Designing a minibinder against an ABM domain protein

The target was an ABM domain-containing protein from Actinomycetota, and the sequence used may cover just one of its domains.

Target sequence: MSESTAFRVMLRMQIKPGMEQDFERVWLEVGDSVTSHPANLGQWLSRSDEEGVYYIVSDWVSEPLFREFETSDRHLQHRQQLHPYRSGGSMTTMHVVAHLRGDGADVTHREWEAAR

The starting design was a helical minibinder of 75 residues: MSRKAPIDLFDGGYFNDPDRADESLEEIKEQFDSLEEIEEALEELLEFIEEKPKLFSEDEIETVKLVLERVKELQ

Folding the sequences together gives this model.
């Protein structure tokens, strides 16, 4: 599979004041419901410089496979686990047209978790 | 780019508070070309919810209904 064909979903997540640490913990605890899907290429949680705002980036093999997941019971149940923490946001989708791998690409989310 | 399914509105977090339904409508209006398109999307969303009602929270469902009612009032 070409890296230039991935479908990327970006969610802007406004988190209720004071619930940020709980949100981060729950996101990590429940993220397997997304990443265990065979079409999911991985996802990232980032804190924004905006107070209380996070971004989730989730990469997929293709848009049709994401859309099948999006309407599935698994996704809807996953949404409900995150809903109590969220006060708003937005969603943007994009098709990845190119990727240039850097020399530091060996870092994994487990290493980032440990370094927190 | 503008091929968003109505479920993208849930994913985007527009229906989190029924007390803020007017604000939700204003944010949604930025994503559509007309109130008629918004009404159609919200009606499709409610049909989807009715197929799987236990997978949506009461506050989400209430908010969608309030926004739809407001859209109908503005037309």
């Amino acid at each position: 599979m070409s890296e230039s064909t991935a479908f990327r979903v970006m969610l802007r997540m406004q988190i209720k004041p004071g619930m940020e640490q709980d949100f981060e913990r729950v996101w990590l605890e429940v993220g397997d419901s997304v990443t265990s899907h065979p079409a999911n290429l991985g996802q990232w949680l980032s804190r924004s410089d905006e107070e209380g705002v996070y971004y989730i980036v989730s990469d997929w093999v293709s848009e049709p496979l994401f859309r099948e997941f999006e309407t599935s019971d698994r996704h809807l149940q996953h949404r409900q686990q995150l809903h109590p923490y969220r006060s708003g946001g937005s969603m943007t989708t994009m098709h990845v047209v190119a990727h240039l791998r850097g020399d530091g690409a060996d870092v994994t989310h487990r290493e980032w978790e440990a370094a927190r | 780019m503008s091929r968003k399914a109505p479920i993208d509105l849930f994913d985007g977090g527009y229906f989190n508070d029924p007390d803020r339904a007017d604000e939700s409508l204003e944010e949604i209006k930025e994503q559509f070309d007309s109130l008629e398109e918004i009404e159609e999307a919200l009606e499709e969303l409610l049909e989807f919810i009715e197929e799987k009602p236990k997978l949506f929270s009461e506050d989400e469902i209430e908010t969608v209904k309030l926004v739809l009612e407001r859209v109908k009032e503005l037309q």

The site on the target combined a helical face, running from Phe66 to His83, with Arg86 in a loop and a strand from Ser87 to Thr93. All structures and binding effects described here were computed, and none was measured. Each variant was made from the baseline, meaning the best design up to that point, and compared with it.

The first swap was N16V. In a binder loop, Asn16 lay against target His83 and Ser87 and hydrogen-bonded to the backbone of Arg86. In the prediction, N16V appeared to improve binding, and it entered the baseline. Valine gave up the hydrogen bond but kept the packing, which suggested that a compact nonpolar group suited this spot better than an amide.

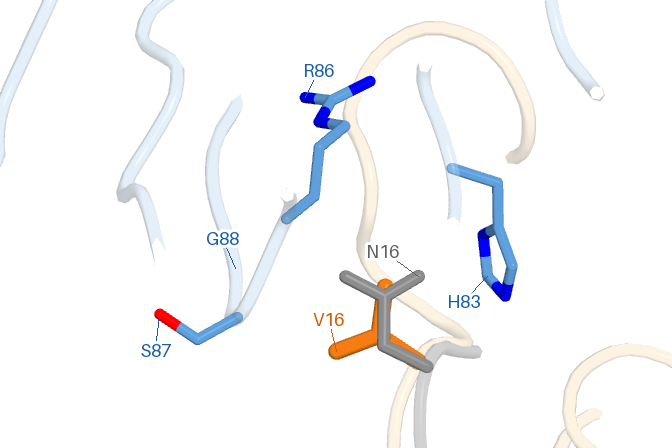
N16V beside target His83, Arg86, Ser87 and Gly88, with the old side chain in gray, the new one in orange and target residues in blue. In every panel, a dashed line is a polar contact in that particular model; the text goes by what most predictions agree on, which may be fewer bonds.

The next variant combined K4I, P53R and L55Y. Binder Lys4 and Pro53 had no stable contacts in the baseline, while Leu55, in the third helix, rested on target Asp73, Leu76 and Gln77 and bonded to Gln80 through its backbone. If tested, the variant was expected to come out ahead, and all three swaps were carried forward. Tyr55 added packing against target Gln80, Ile4 grazed Met91, and Arg53 made no lasting contact. The larger ring may have covered the target helix better, but no swap could be credited individually.

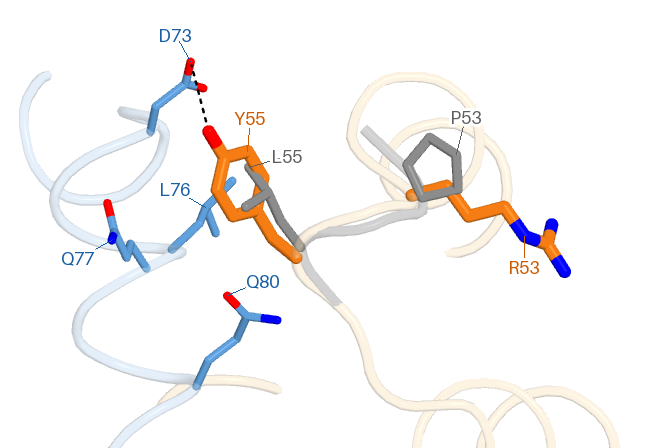
L55Y and P53R, with target Asp73, Leu76, Gln77 and Gln80.

D11S altered the binder's first helix. Asp11 touched target Met91, hydrogen-bonded to His75 and, through its backbone, to Arg86, and pressed against the like-charged Glu70. The predicted summary for D11S was a neutral change, so it was set aside. Serine hydrogen-bonded to Glu70 and kept the backbone bond, but lost His75 and Met91. Relief from repulsion may have balanced those losses.

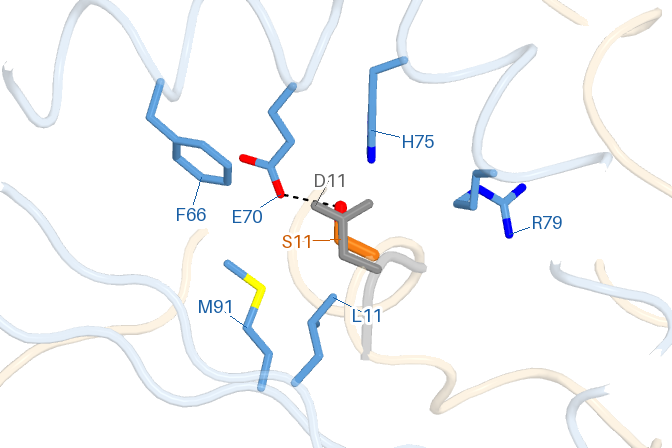
D11S near target Glu70, His75, Arg79 and Met91.

E30K reversed a charge in the binder's second helix, where Glu30 had no regular partner on the target. The swap appeared to have no effect on modelled binding. Lysine found no partner either, which probably explained the indifference.

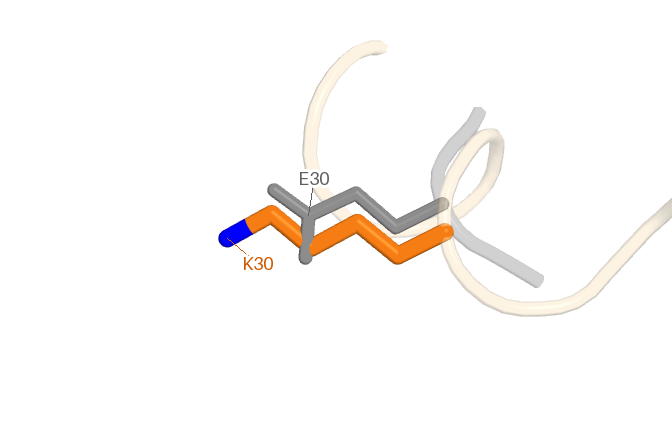
E30K, with no target residue close enough to be drawn.

D8S was then paired with D11S. Binder Asp8 formed a salt bridge with target Arg67 and touched Met91, and like Asp11 it sat near Glu70. If tested, the pair was expected to finish level with the baseline, which stayed unchanged. Ser8 hydrogen-bonded to both Arg67 and Glu70, and Ser11 to Glu70. Small hydroxyl groups apparently made up for the missing salt bridge.

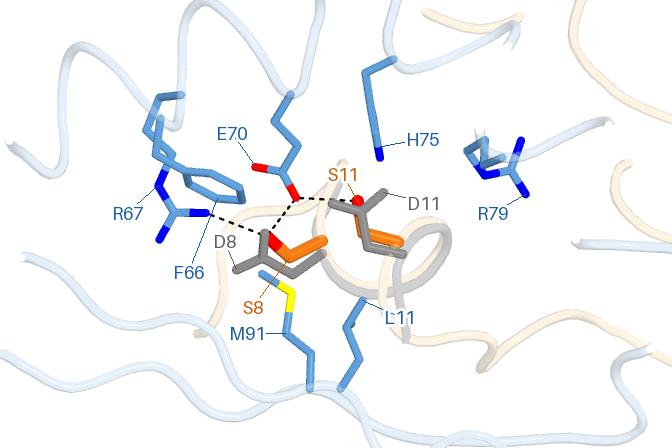
D8S and D11S among target Arg67, Glu70, His75 and Met91.

Another variant joined D8M, D11E and V16D, replacing both binder aspartates near target Glu70 and the valine resting on His83 and Ser87. The computed summary was a large setback. Met8 packed against target Leu11, Phe66, Glu70 and Met91, and both new acids formed salt bridges with Arg86. However, Asp8's bridge to Arg67 was gone, and binder Gly12 lost its backbone bonds to target Arg86 and Ser90. Those losses may have outweighed the gains, though the responsible swap was unclear.

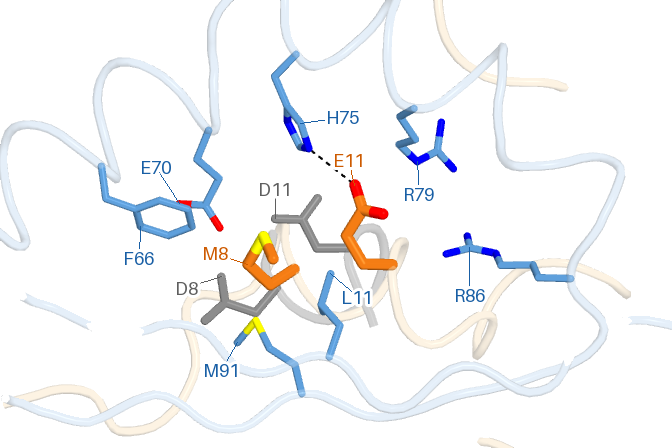
D8M and D11E, with target Leu11, Phe66, Glu70, Arg79, Arg86 and Met91.

F10L came next, together with D11S. Binder Phe10 only brushed target Arg79 and Arg86, and Asp11 still faced Glu70. The pair appeared to strengthen predicted binding and became the baseline. The backbone of Leu10 hydrogen-bonded to Arg79, and Ser11 again bonded to Glu70. Since D11S alone had been neutral, leucine probably made the difference, at least alongside serine, perhaps by letting the backbone settle more comfortably.

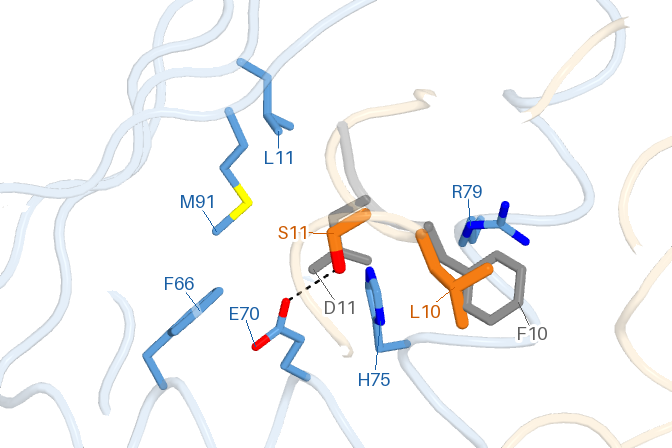
F10L and D11S near target Glu70, His75, Arg79 and Met91.

Y55F removed the hydroxyl from binder Tyr55, which hydrogen-bonded to target Asp73 and lay across Asp73, Leu76, Gln77 and Gln80. If tested, Y55F was predicted to match the baseline, so tyrosine stayed. Phenylalanine kept all the packing without the hydrogen bond, implying that the hydroxyl contributed little.

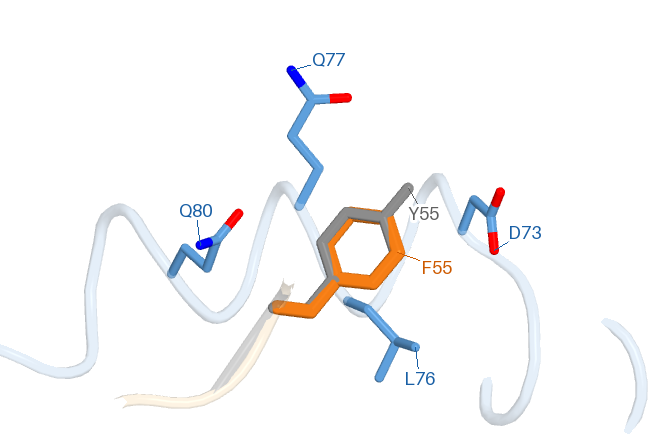
Y55F against target Asp73, Leu76, Gln77 and Gln80.

Q31L changed a residue of the binder's second helix that just reached target Met91. In summary, the model treated Q31L as neutral, and it was not kept. Leucine made no persistent contact, and so marginal a touch was evidently dispensable.

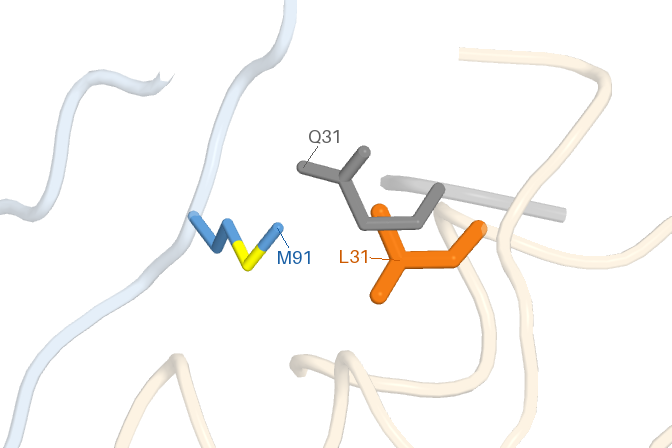
Q31L and target Met91.

S11R replaced the binder serine that bonded to target Glu70 and, by its backbone, to Arg86. It appeared to impair modelled binding severely. Arginine formed a salt bridge with Glu70 and packed on Met91, but it also approached the positive Arg67, and binder Gly12 lost its bonds to target Arg86 and Ser90. The long side chain probably disturbed the neighbouring backbone, as may have happened in the variant containing Glu11.

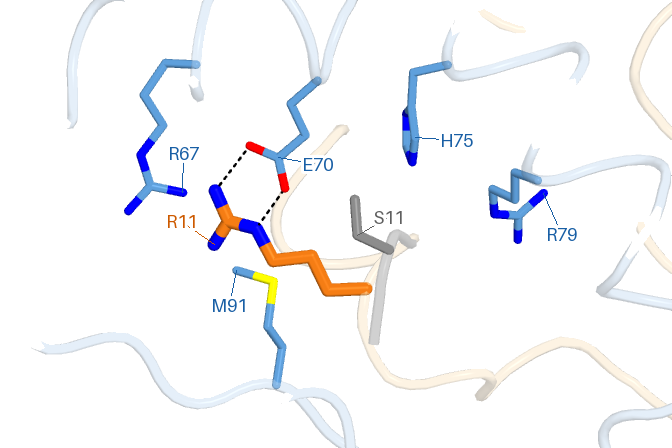
S11R among target Arg67, Glu70, His75, Arg79 and Met91.

L10K changed binder Leu10, whose contact was a backbone bond to target Arg79. If tested, L10K was expected to fall behind the baseline. Lysine kept that bond, hydrogen-bonded to target His75 and the Glu70 backbone, and packed on Glu70 and Leu76, while binder Ile7 lost its packing on Glu70. Tucking a charged group into the interface may have cost more than the added contacts returned.

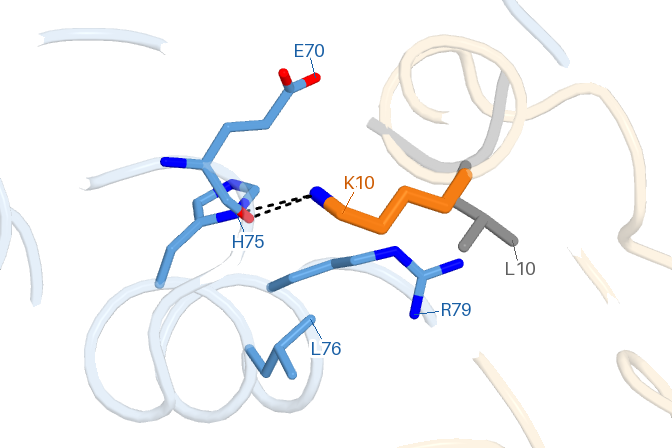
L10K with target Glu70, His75, Leu76 and Arg79.

D8E lengthened the binder acid that paired with target Arg67 and touched Met91. The predicted summary for D8E was a large setback. Glutamate kept both contacts and remained near Glu70, but binder Gly13 lost a backbone bond to target Gly89, and Tyr55 lost its packing on Gln80. One extra methylene may have shifted the binder, although the contacts did not fully explain so large an effect.

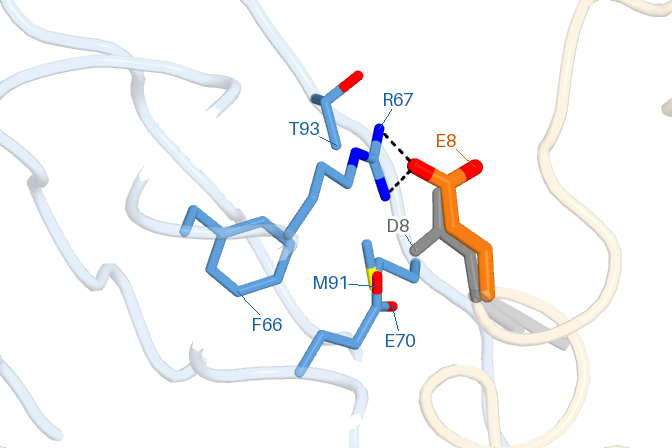
D8E near target Phe66, Arg67, Glu70, Met91 and Thr93.

D8N was combined with G12S. Binder Asp8 held the bridge to target Arg67, and Gly12 made backbone bonds to Arg86 and Ser90. Together the swaps appeared to weaken predicted binding greatly. Asn8 hydrogen-bonded to Arg67, and Ser12 kept the Ser90 bond and reached the Met91 backbone, but lost Arg86. Binder Leu10 and Gly13 also lost backbone bonds. Crowding at position 12 was plausible, but the two effects could not be separated.

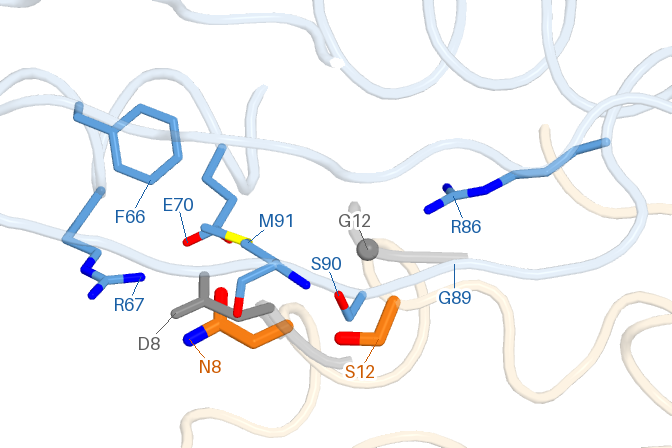
D8N and G12S, with target Arg67, Glu70, Arg86, Gly89, Ser90 and Met91.

L10Y and G12W put aromatic rings on two binder residues that had engaged target Arg79, Arg86 and Ser90 through their backbones. If tested, this variant was expected to come out far behind. Tyr10 kept its bond to Arg79 and packed against it. Trp12 reached target Leu11, Met13, His75 and Met91, but both of glycine's backbone bonds vanished. The new packing seemed a poor substitute, though either swap could have contributed.

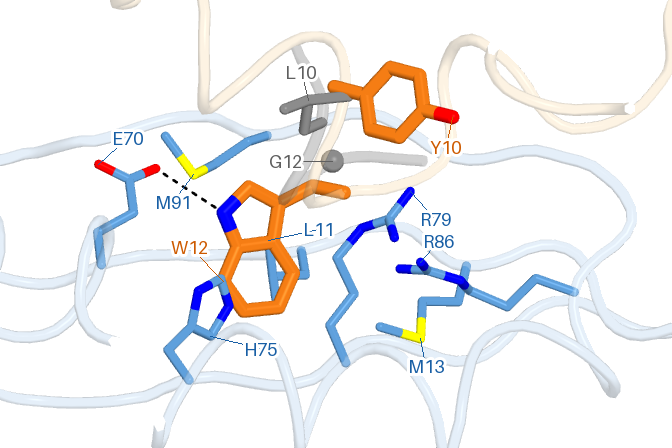
L10Y and G12W, with target Leu11, Met13, His75, Arg79, Arg86 and Met91.

G12Y changed only the binder glycine bonded to target Arg86 and Ser90. Its computed summary was a setback. Tyrosine packed on Ser90 and Met91 and bonded to the backbones of Gly89 and Met91, but the original bonds were lost, as was binder Ser11's bond to target Glu70. This suggested that the lack of a side chain let glycine fit closely against the target strand.

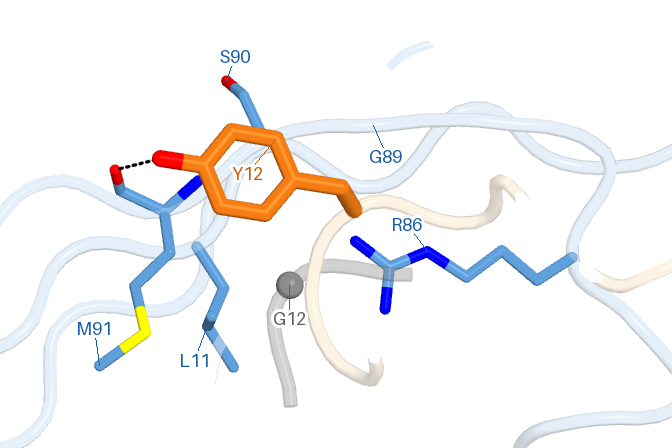
G12Y beside target Leu11, Arg86, Gly89, Ser90 and Met91.

L45V shortened a residue in the binder's third helix that had no stable contact with the target. It appeared to improve computed binding and joined the baseline. Valine made no such contact either, and binder Gly13 lost its bond to target Gly89, so the contacts did not explain the gain. A change in the binder's internal packing was one possibility.

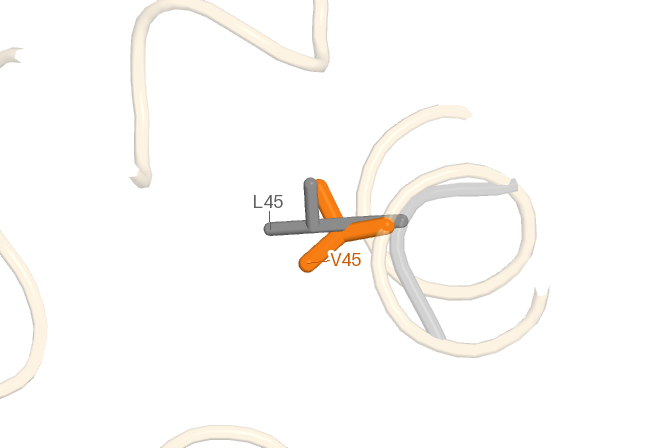
L45V, with no target residue near enough to be drawn.

V16D was then made alone, at a binder valine that now touched only target Ser87. If tested, V16D was predicted to trail the baseline. Aspartate formed a salt bridge with Arg86, bonded to the Gly88 backbone and packed more widely, while binder Ser11 lost its backbone bond to Arg86. As with the original asparagine, polar bonds here may not have repaid the cost of shedding water.

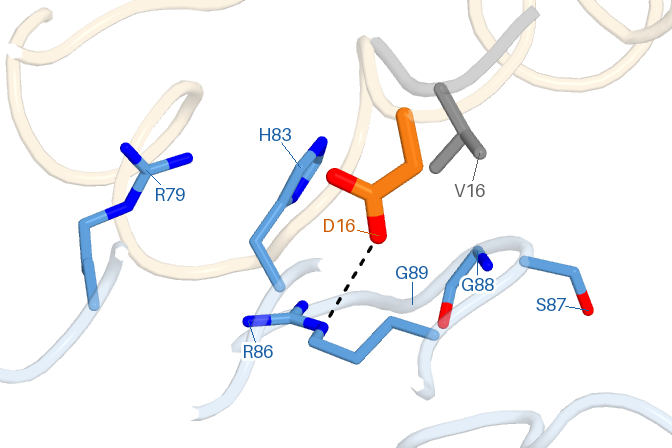
V16D near target His83, Arg86, Ser87 and Gly88.

G12D was paired with Q31F. Binder Gly12 still bonded to target Arg86 and Ser90, and Gln31 skimmed Met91. The predicted summary was a large setback. The variant could not be placed reliably on the target, so its contacts were unknown. The results at position 12 made aspartate the likelier cause, but phenylalanine could not be excluded.

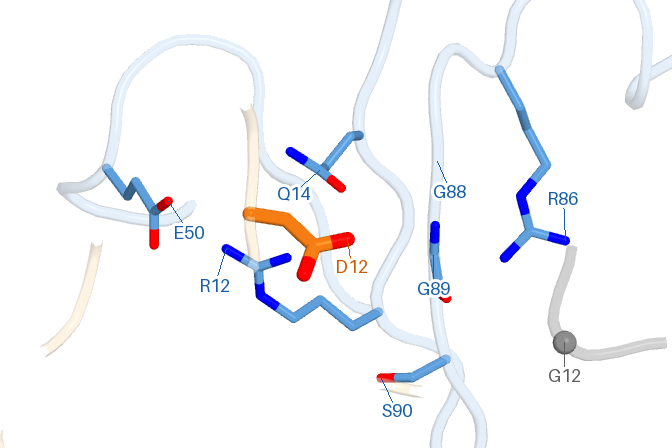
G12D laid onto the earlier design's pose, near target Arg12, Glu50, Arg86, Gly89 and Ser90.

F56R replaced a binder loop residue that lay against target Arg79. It appeared to impair predicted binding severely, and the model found no dependable arrangement for the complex. Arginine would probably have set one positive charge against another while removing a ring that suited Arg79 and may have supported the binder's fold.

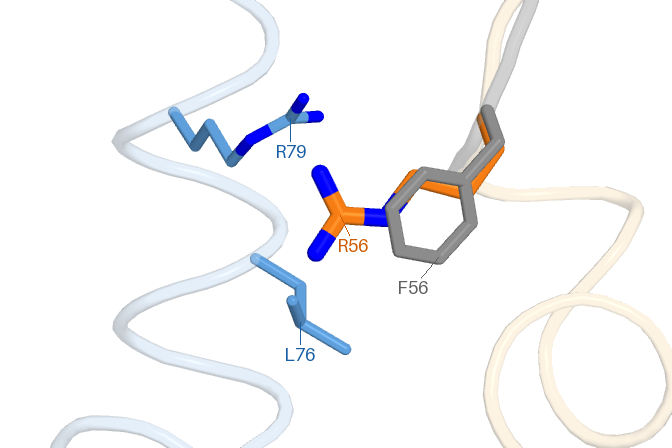
F56R laid onto the earlier design's pose, beside target Leu76 and Arg79.

The best design overall carried K4I, F10L, D11S, N16V, L45V, P53R and L55Y. It was predicted to bind far better than the starting design, and its interface was modelled with confidence.

Final sequence: MSRIAPIDLLSGGYFVDPDRADESLEEIKEQFDSLEEIEEALEEVLEFIEEKRKYFSEDEIETVKLVLERVKELQ

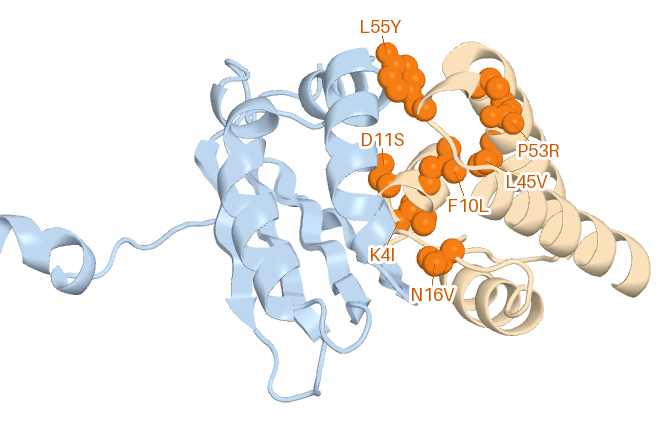
The final complex, with the target in pale blue, the binder in pale orange and the side chains that differ from the start as orange spheres.

The predictions favored a close backbone fit by the binder's first helix, with glycine at position 12 to bond to target Arg86 and Ser90. They favored short polar side chains, aspartate or serine, at binder positions 8 and 11 near target Arg67 and Glu70, with leucine at 10 and valine at 16. Binder Ile7 rested on target Glu70, and Tyr14 on Ser90.

On the target's helical face, the favored design placed aromatic rings: binder Phe48 on Thr71 and Leu76, tyrosine or equally phenylalanine at 55 across Asp73, Leu76, Gln77 and Gln80, and Phe56 on Arg79. Binder Lys52 and Glu60 formed salt bridges with target Asp73 and Arg79, although neither was varied. Away from the interface, valine was preferred to leucine at binder position 45.

The predictions argued against side chains at binder position 12, long ones at 8 or 11, positive charge at 10 or 56, and aspartate at 16. New salt bridges and extra packing were generally not favored when they displaced the backbone bonds to target Arg86 and Ser90.